User: The target is a bacterial four helix bundle protein: MMGETLETLKAYQLACALRKEAFRISRCFPWDDRRGAEHLRETARQITQSMAEGYHRNGYAEKIQFFRYALTSTLELGDQIGAASDAGYVGEDDRDSRLEQVTEVARVTRGYIRFLERQRD
The starting binder is an antibody Fv: VH: QVQLQESGAELMKPGASVKLSCKTSGYSSIFYAMEWLKQRPGHGLEWVGEIRYFDGDAKYNEKFKGRATFTADTSSNMAYMQLSSLTTEDSAIYYCARLLGPTMRSLAYWGQGTSVTVSS VL: DIVMTQSPSSLSVSAGEKVTLSCKSSQSLRFFFPNKNFLAWYQQKPGQAPKLLIYGASTRASGVPDRFTGSGSGTDFTLTISSVQAEDLAVYYCQNSNIGSTTFGAGTKLELK

Here is the predicted structure of the unmutated complex.
Amino acid sequence: MMGETLETLKAYQLACALRKEAFRISRCFPWDDRRGAEHLRETARQITQSMAEGYHRNGYAEKIQFFRYALTSTLELGDQIGAASDAGYVGEDDRDSRLEQVTEVARVTRGYIRFLERQRD
Amino acid sequence: QVQLQESGAELMKPGASVKLSCKTSGYSSIFYAMEWLKQRPGHGLEWVGEIRYFDGDAKYNEKFKGRATFTADTSSNMAYMQLSSLTTEDSAIYYCARLLGPTMRSLAYWGQGTSVTVSS
Amino acid sequence: DIVMTQSPSSLSVSAGEKVTLSCKSSQSLRFFFPNKNFLAWYQQKPGQAPKLLIYGASTRASGVPDRFTGSGSGTDFTLTISSVQAEDLAVYYCQNSNIGSTTFGAGTKLELK
């Protein structure tokens, strides 16, 4: 029987890749906006941590709730990357690449939520 | 500074449909959702549902599912709610509202409200 | 759905008095990750839309005076107005602000004598 793990979940793999890029972007923030950099890192961690929490729950209702938080945290990160670009911390090409990455994580996460909803039903 | 401007009051007959609009000015992002709420005189606030701008995904309070339809036009920063098969129980003030942020579901920005009156 | 119960339904006080409004939820609003209480308070003055006062059970929204304090955790929450002023005449609503469920209490009407 094939075993599934959190590390093989596509949504989690993409979220981890996005988190790495968010950490890199956070280092581009100036010292006087250190709180903004900390917020970006916190949001990126919330995506993957919420997926990990949901993955290890036994009930589908709980799993769905945690993955919904991961989805909304992904959207929050997208908003923060846009704001960082508006502030001049991130170039337009980098911004566009990261927002495409955000969109992909969001869509794959939504797809997994719909899968979980079908299993519950 | 975010502001939400709703459409004007509506006088309707039972069985008709109404379409309400909500325009956002100031900061906007495709990563937000527009929330819709109902408040009847002498009653509290009731969530009608939401539409997410980024993919147009809509969620509805079960009480309104099948009668409420949300749409959005991100190019004009407009969101719409259509409510069909009106009854006198639909007479209320309807608010559009936006969350403080995509994660926290606290309603930080509110429209002024649209009065809908349904009478024979 | 999570039922939000507010008490009292109305309250009449003199200016300068301290008031405490209660909000109870039928299920815990504390979510261990991110370890926050998903509870909000709103003020609605006659003829106006609601205004966000408190989110996360205890964090004041921008521009909200210090006399408004939110507290509590889990299922029991309070809004305290340390010294009621004339402009505080309103209905106060609590809200379950957790994702996947959005419900409001019936409100507490605050009147001044």
């Amino acid at each position: 029987m094939m075993g599934e793990t959190l590390e093989t979940l596509k949504a989690y793999q993409l979220a981890c890749a996005l988190r790495k890029e968010a950490f890199r972007i956070s280092r581009c923030f100036p010292w006087d906006d250190r709180r903004g950099a900390e917020h970006l890192r916190e949001t990126a961690r919330q995506i993957t941590q919420s997926m990990a929490e949901g993955y290890h729950r036994n009930g589908y209702a709980e799993k769905i709730q945690f993955f919904r938080y991961a989805l909304t945290s992904t959207l929050e990160l997208g908003d923060q990357i846009g704001a960082a670009s508006d502030a001049g911390y991130v170039g337009e090409d980098d911004r566009d690449s990261r927002l495409e990455q955000v969109t992909e994580v969001a869509r794959v996460t939504r797809g997994y939520i719909r899968f979980l909803e079908r299993q519950r039903d | 500074q975010v502001q939400l401007q709703e459409s004007g009051a509506e006088l309707m007959k039972p069985g008709a449909s109404v379409k309400l609009s909500c325009k956002t000015s100031g900061y906007s992002s495709i990563f937000y959702a527009m929330e819709w709420l109902k408040q009847r005189p002498g009653h509290g606030l009731e969530w009608v549902g939401e539409i997410r701008y980024f993919d147009g995904d809509a969620k509805y309070n079960e009480k309104f599912k099948g009668r409420a339809t949300f749409t959005a036009d991100t190019s004009s920063n407009m969101a719409y709610m259509q409510l069909s098969s009106l009854t006198t129980e639909d007479s209320a003030i309807y608010y559009c509202a936006r969350l403080l942020g995509p994660t926290m579901r606290s309603l930080a920005y509110w429209g002024q409200g649209t009065s809908v009156t349904v009478s024979s | 759905d999570i039922v939000m119960t507010q008490s009292p339904s109305s309250l009449s006080v003199s200016a300068g008095e301290k008031v405490t409004l209660s909000c109870k939820s039928s299920q815990s609003l504390r979510f261990f990750f991110p370890n926050k209480n998903f509870l909000a308070w709103y003020q609605q003055k006659p003829g106006q839309a609601p205004k966000l006062l408190i989110y996360g059970a205890s964090t004041r929204a921008s521009g909200v005076p210090d006399r408004f304090t939110g507290s509590g955790s889990g299922t029991d929450f309070t809004l305290t107005i340390s010294s009621v002023q004339a402009e505080d005449l309103a209905v106060y609503y609590c809200q379950n602000s957790n994702i996947g469920s959005t419900t409001f209490g019936a409100g507490t009407k605050l009147e001044l004598k």
Where do they meet?

Model: On a helical face, with Y69 toward one end, L75 and acidic E76 and D79 in the middle, and basic R110 and R114 along one edge. H: and L: mark the binder's heavy and light chains, each numbered sequentially; target residues have no prefix. Every structure and outcome here is computed, not measured.

User: How does the candidate with H:Y27G and L:I99L change predicted binding?

Model: Negligibly. Glycine gives up H:Y27's hydrogen bond to D79. L:L99 still touches R68 and Y69 but loses T72 and a backbone hydrogen bond to Q65. These contacts seem dispensable, and the starting design remains the running best.

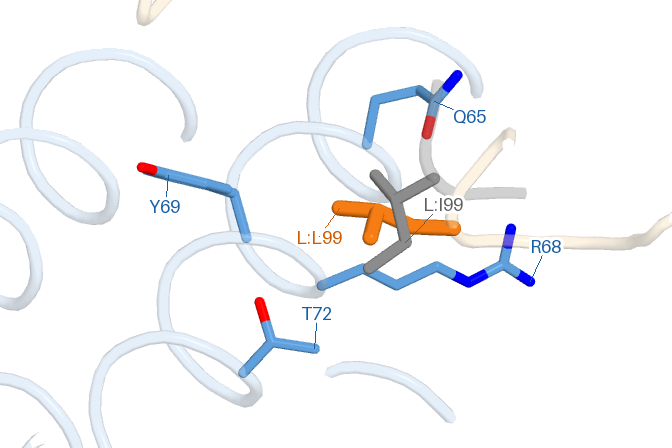
L:I99L near Q65, R68, Y69 and T72, with the old side chain gray, the new one orange and target residues blue. In every panel, a dashed line is a polar contact in that particular model; the description keeps to bonds found in a majority of the models.

User: Would H:R52E make the binder better?

Model: Probably, yes. In CDR-H2, H:R52 puts a positive charge beside R110. Glutamate only grazes L75 and R110, so the gain likely reflects relief from repulsion, although H:K59 now lies near R110. This becomes the running best.

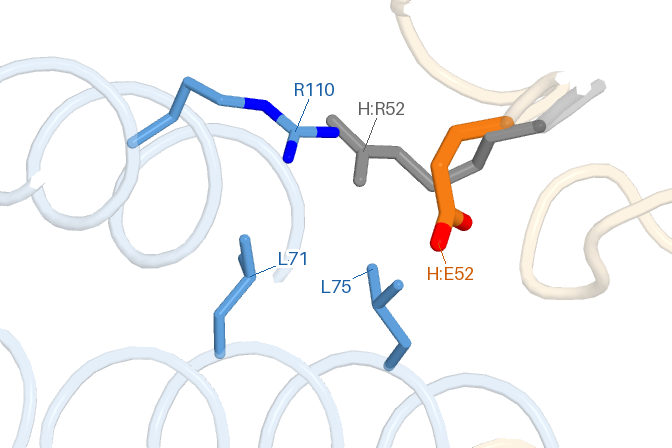
H:R52E with L71, L75 and R110.

User: Do H:F31L and H:D57E help it stick?

Model: No, predicted binding worsens. H:F31 lies against L75, G78, L99 and V102; the smaller leucine picks up D79 but misses L99 and V102. H:E57 keeps the salt bridge to R114 but loses that to R110. Either loss could be responsible, and both swaps are dropped.

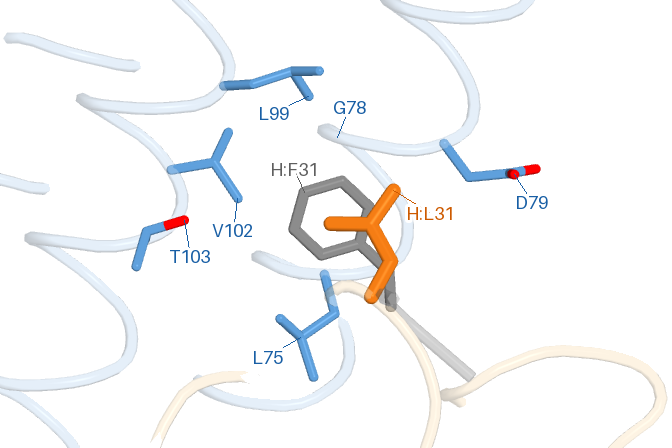
H:F31L among L75, G78, D79, L99 and V102.

User: Briefly, what is the predicted effect of L:P34Y?

Model: Little change. Proline has no stable target contact, while tyrosine meets Q46 and Y69 and hydrogen bonds to S50. Neighbouring L:F33 loses Q46, perhaps offsetting the gain. Proline stays.

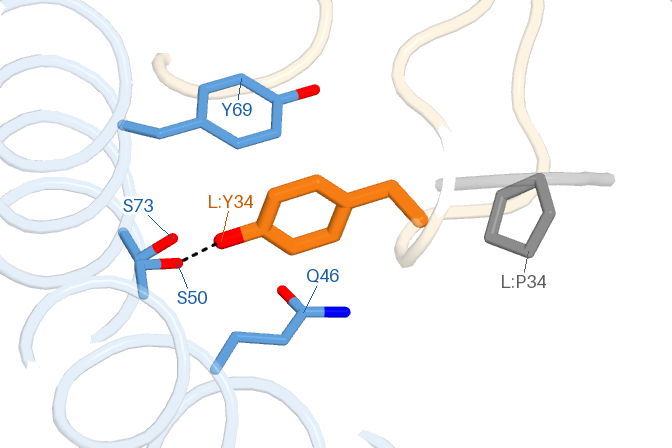
L:P34Y near Q46, S50 and Y69, with the old binder laid onto the new pose.

User: Would H:F54I be an improvement?

Model: Probably not; it looks far worse. The ring of H:F54 rests against L75, A106, R107 and R110, while isoleucine reaches only L75 and T103. A short, branched side chain apparently cannot cover this patch, and a new salt bridge from H:E52 to R110 does not compensate. Phenylalanine stays.

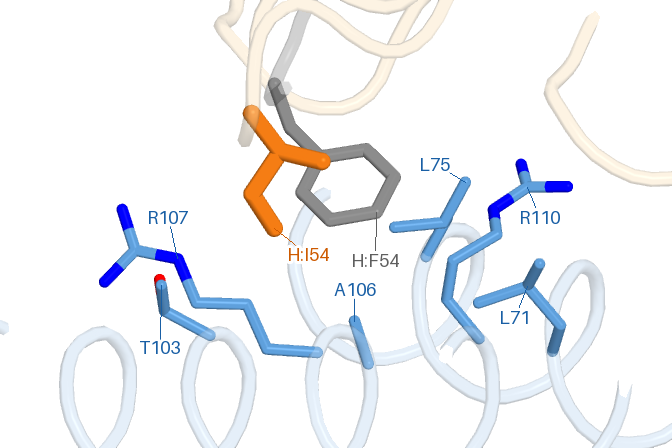
H:F54I with L75, T103, A106, R107 and R110.

User: Does H:G101T tighten binding?

Model: Yes, the prediction improves. This CDR-H3 glycine has no lasting target contact and threonine merely brushes E76, so the contacts explain little. Threonine may steady the loop by restricting its backbone. It joins the running best.

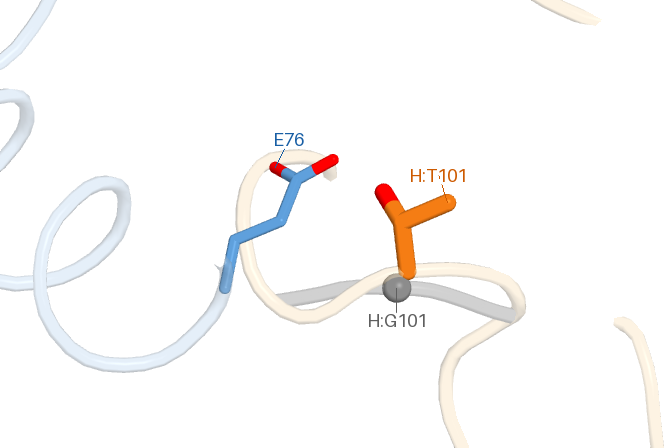
H:G101T beside E76.

User: With that threonine in place, what is the short verdict on H:F54I?

Model: A large predicted decline again. Phenylalanine here touches L71, L75 and A106, whereas isoleucine meets only T103. This suggests that hydrophobicity without the ring's reach is insufficient. The swap is dropped.

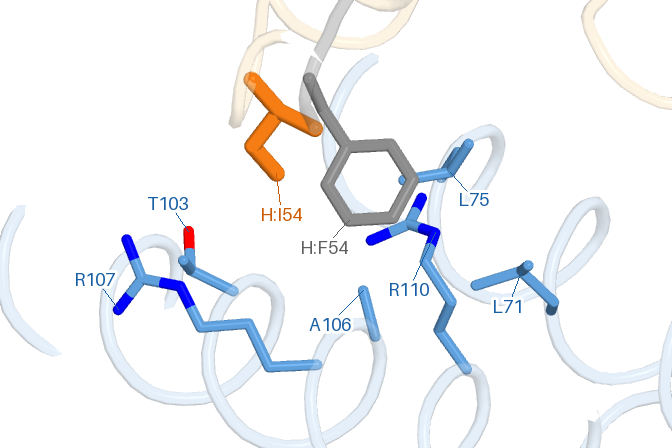
H:F54I with L71, L75, T103 and A106.

User: Would H:T103H make a better binder?

Model: Probably not; it looks unchanged. Threonine's hydrogen bond to E76 gives way to histidine's bonds with T72 and S73, seemingly an even trade on this polar surface. Threonine stays.

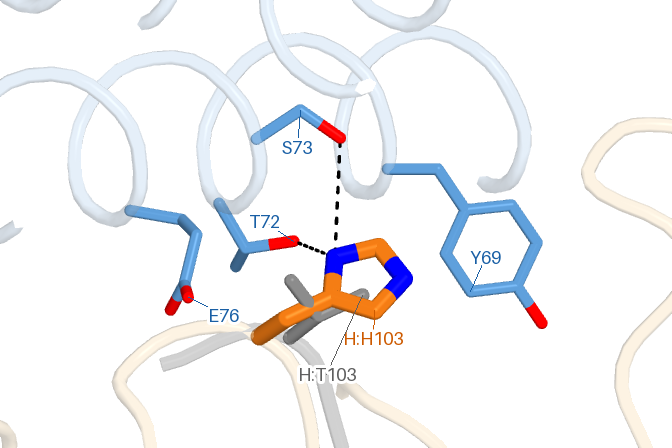
H:T103H near T72, S73 and E76.

User: Do H:D57L and L:F33L strengthen the grip?

Model: No, it is predicted to weaken. H:L57 still touches R110 but cannot form aspartate's salt bridges to R110 and R114, and L:L33 loses phenylalanine's contact with Q49. The missing charge is a plausible cause, though the pairing prevents certainty. Neither swap is kept.

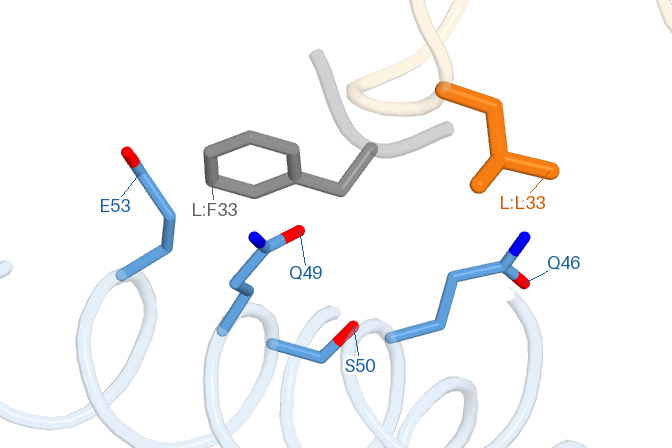
L:F33L near Q46, Q49, S50 and E53.

User: What predicted effect does L:F38N have?

Model: Negligible. Asparagine hydrogen bonds to Y69 where the ring leaned against it. H:T103 gains a backbone bond to E76, while L:N98 and L:I99 lose bonds around Q65 and Y69. The changes may cancel, and phenylalanine stays.

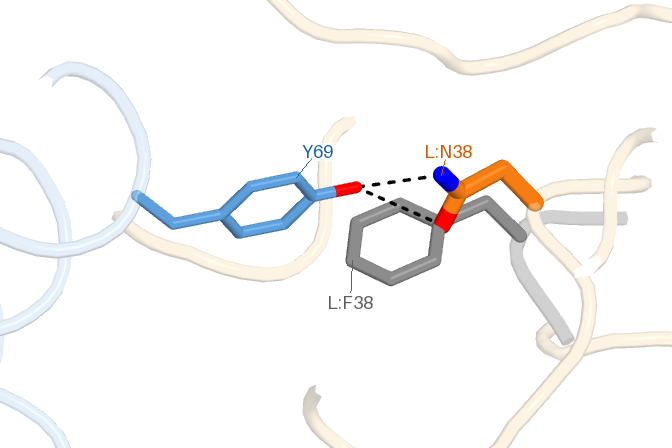
L:F38N beside Y69.

User: Would H:T103K improve things?

Model: Probably not; it looks about level. Threonine hydrogen bonds to E76. Lysine stretches along Y69, T72, S73 and E76, bonding to Q46 and making a backbone bond to E76. Why these extra contacts bring no gain is unclear. The running best stands.

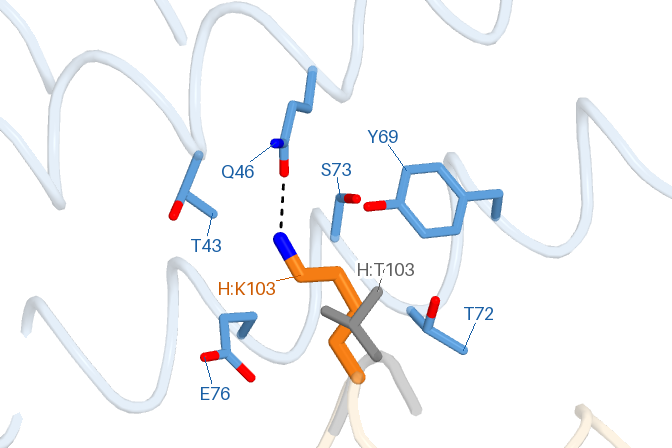
H:T103K with Q46, Y69, T72, S73 and E76.

User: Does the candidate with H:E52W and L:F33Q stick better?

Model: Yes, predicted binding improves. Where glutamate only skims L75 and R110, tryptophan settles against T72 and L75, and H:P102 also gains T72. L:Q33 gives up the Q49 contact. Better burial around L75 is a reasonable explanation, but neither swap is isolated. Both enter the running best.

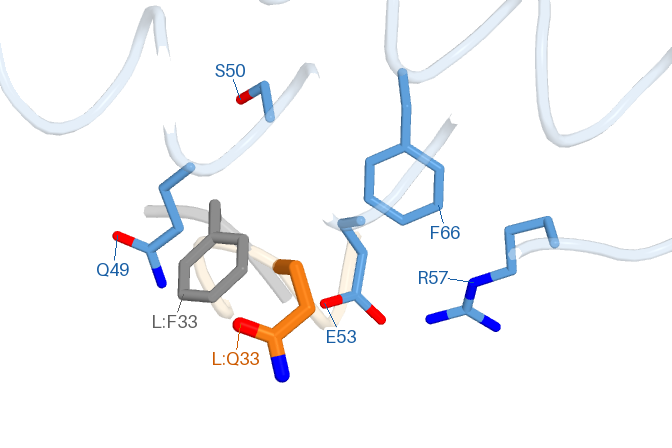
L:F33Q near Q49, S50, E53 and F66.

User: What is the brief forecast for L:I99T?

Model: No real change. Isoleucine touches R68 and Y69, and the smaller threonine retains only R68, suggesting that this contact with Y69 contributes little. Isoleucine stays.

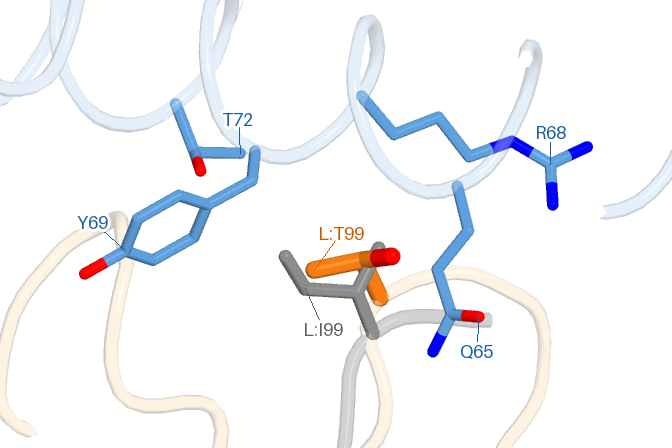
L:I99T beside R68 and Y69.

User: Would H:F54Y make the binder better?

Model: Probably not; it looks worse. Tyrosine keeps L75 and A106, but loses L71 and trades close packing with R107 and R110 for hydrogen bonds. H:P102 also loses T72. The hydroxyl may displace the ring from its nonpolar seat, and the swap is dropped.

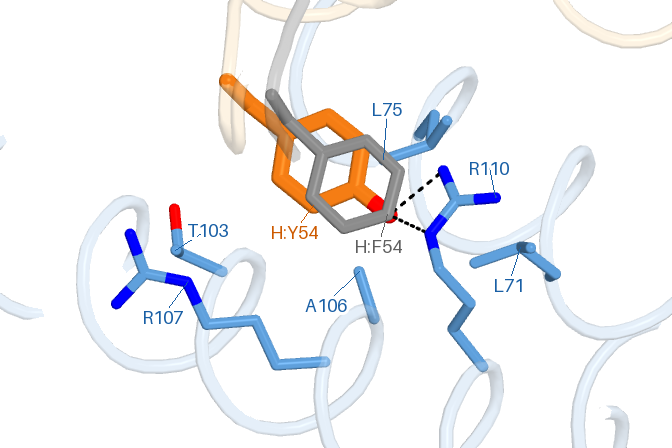
H:F54Y with L71, L75, A106, R107 and R110.

User: Does H:D55N help it hold the target?

Model: No, predicted binding declines. Aspartate forms a salt bridge with R110, which the neutral asparagine scarcely reaches, and H:F54 loses L71. Since the side chains are similar in size, charge probably matters here. Aspartate stays.

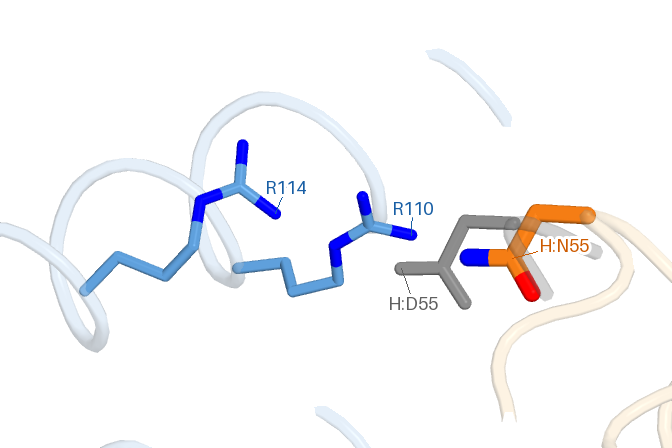
H:D55N near R110 and R114.

User: In short, what is predicted for H:W52T with H:P102Y?

Model: A large decline. Threonine forfeits tryptophan's contacts with T72 and L75, only grazing R110. Tyrosine keeps proline's contacts with T72, L75 and E76 and adds D79, but H:Y32 loses its hold on D79. Lost bulk, a disturbed loop or both could be responsible. Neither swap is kept.

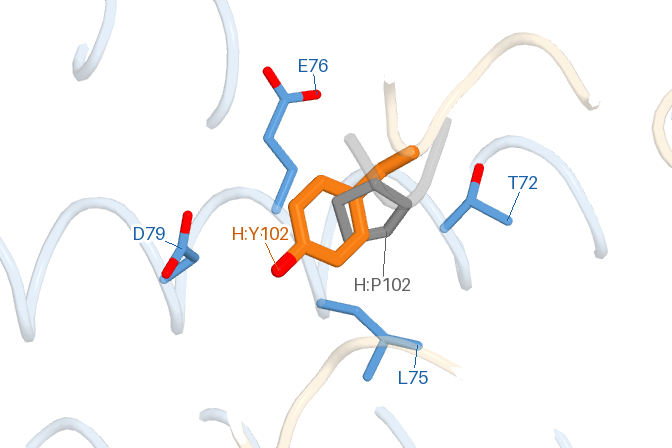
H:P102Y with T72, L75, E76 and D79.

User: Would L:F31Y and L:I99Y be an improvement?

Model: Probably not; binding looks unchanged. L:F31 touches Q65, F66 and Y69, while tyrosine keeps only Q65, adding a hydrogen bond to it. L:Y99 retains R68 but loses Y69. This end of the site appears tolerant, and the running best stands.

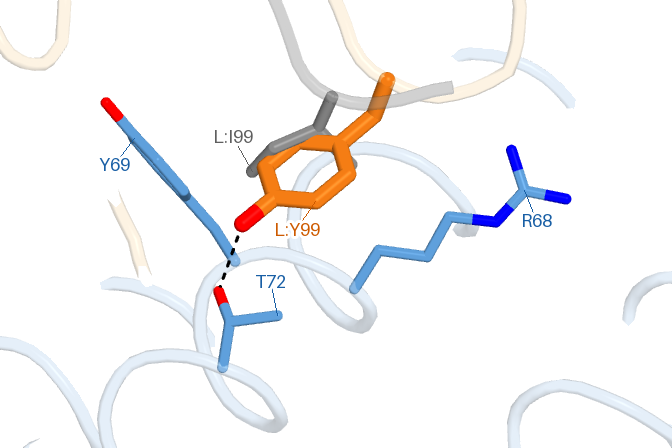
L:I99Y near R68, Y69 and T72.

User: Which design is best overall, and what does this target want?

Model: The best carries H:R52W, H:G101T and L:F33Q relative to the start. It is predicted to bind far better, with a confidently modelled interface: VH: QVQLQESGAELMKPGASVKLSCKTSGYSSIFYAMEWLKQRPGHGLEWVGEIWYFDGDAKYNEKFKGRATFTADTSSNMAYMQLSSLTTEDSAIYYCARLLTPTMRSLAYWGQGTSVTVSS VL: DIVMTQSPSSLSVSAGEKVTLSCKSSQSLRFFQPNKNFLAWYQQKPGQAPKLLIYGASTRASGVPDRFTGSGSGTDFTLTISSVQAEDLAVYYCQNSNIGSTTFGAGTKLELK

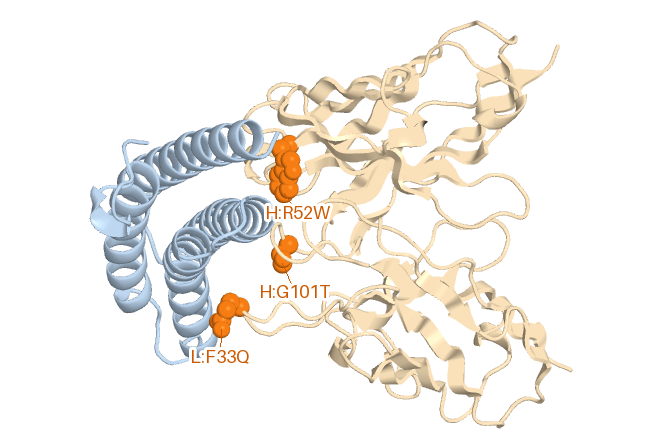
The whole final complex, with the target pale blue, the binder pale orange and side chains that differ from the start as orange spheres.

The predictions favor large nonpolar rings from the heavy chain around L75. The clearest case is H:F54, spanning L71, L75, A106, R107 and R110, where both isoleucine and tyrosine fall short. H:F31 reaching L99 and V102 and H:W52 against T72 and L75 also look valuable, though their evidence comes from paired swaps.

Facing R110 and R114, the predictions favor aspartate at H:D55 and, less certainly, H:D57. Near E76 they prefer H:T101 to glycine and give no reason to replace H:P102. H:T103 accepts other polar residues, and the light chain positions around Y69 tolerate varied side chains without gain.

The changes to avoid are putting arginine back at H:52, neutralizing the acids facing R110, and shrinking the rings around L75.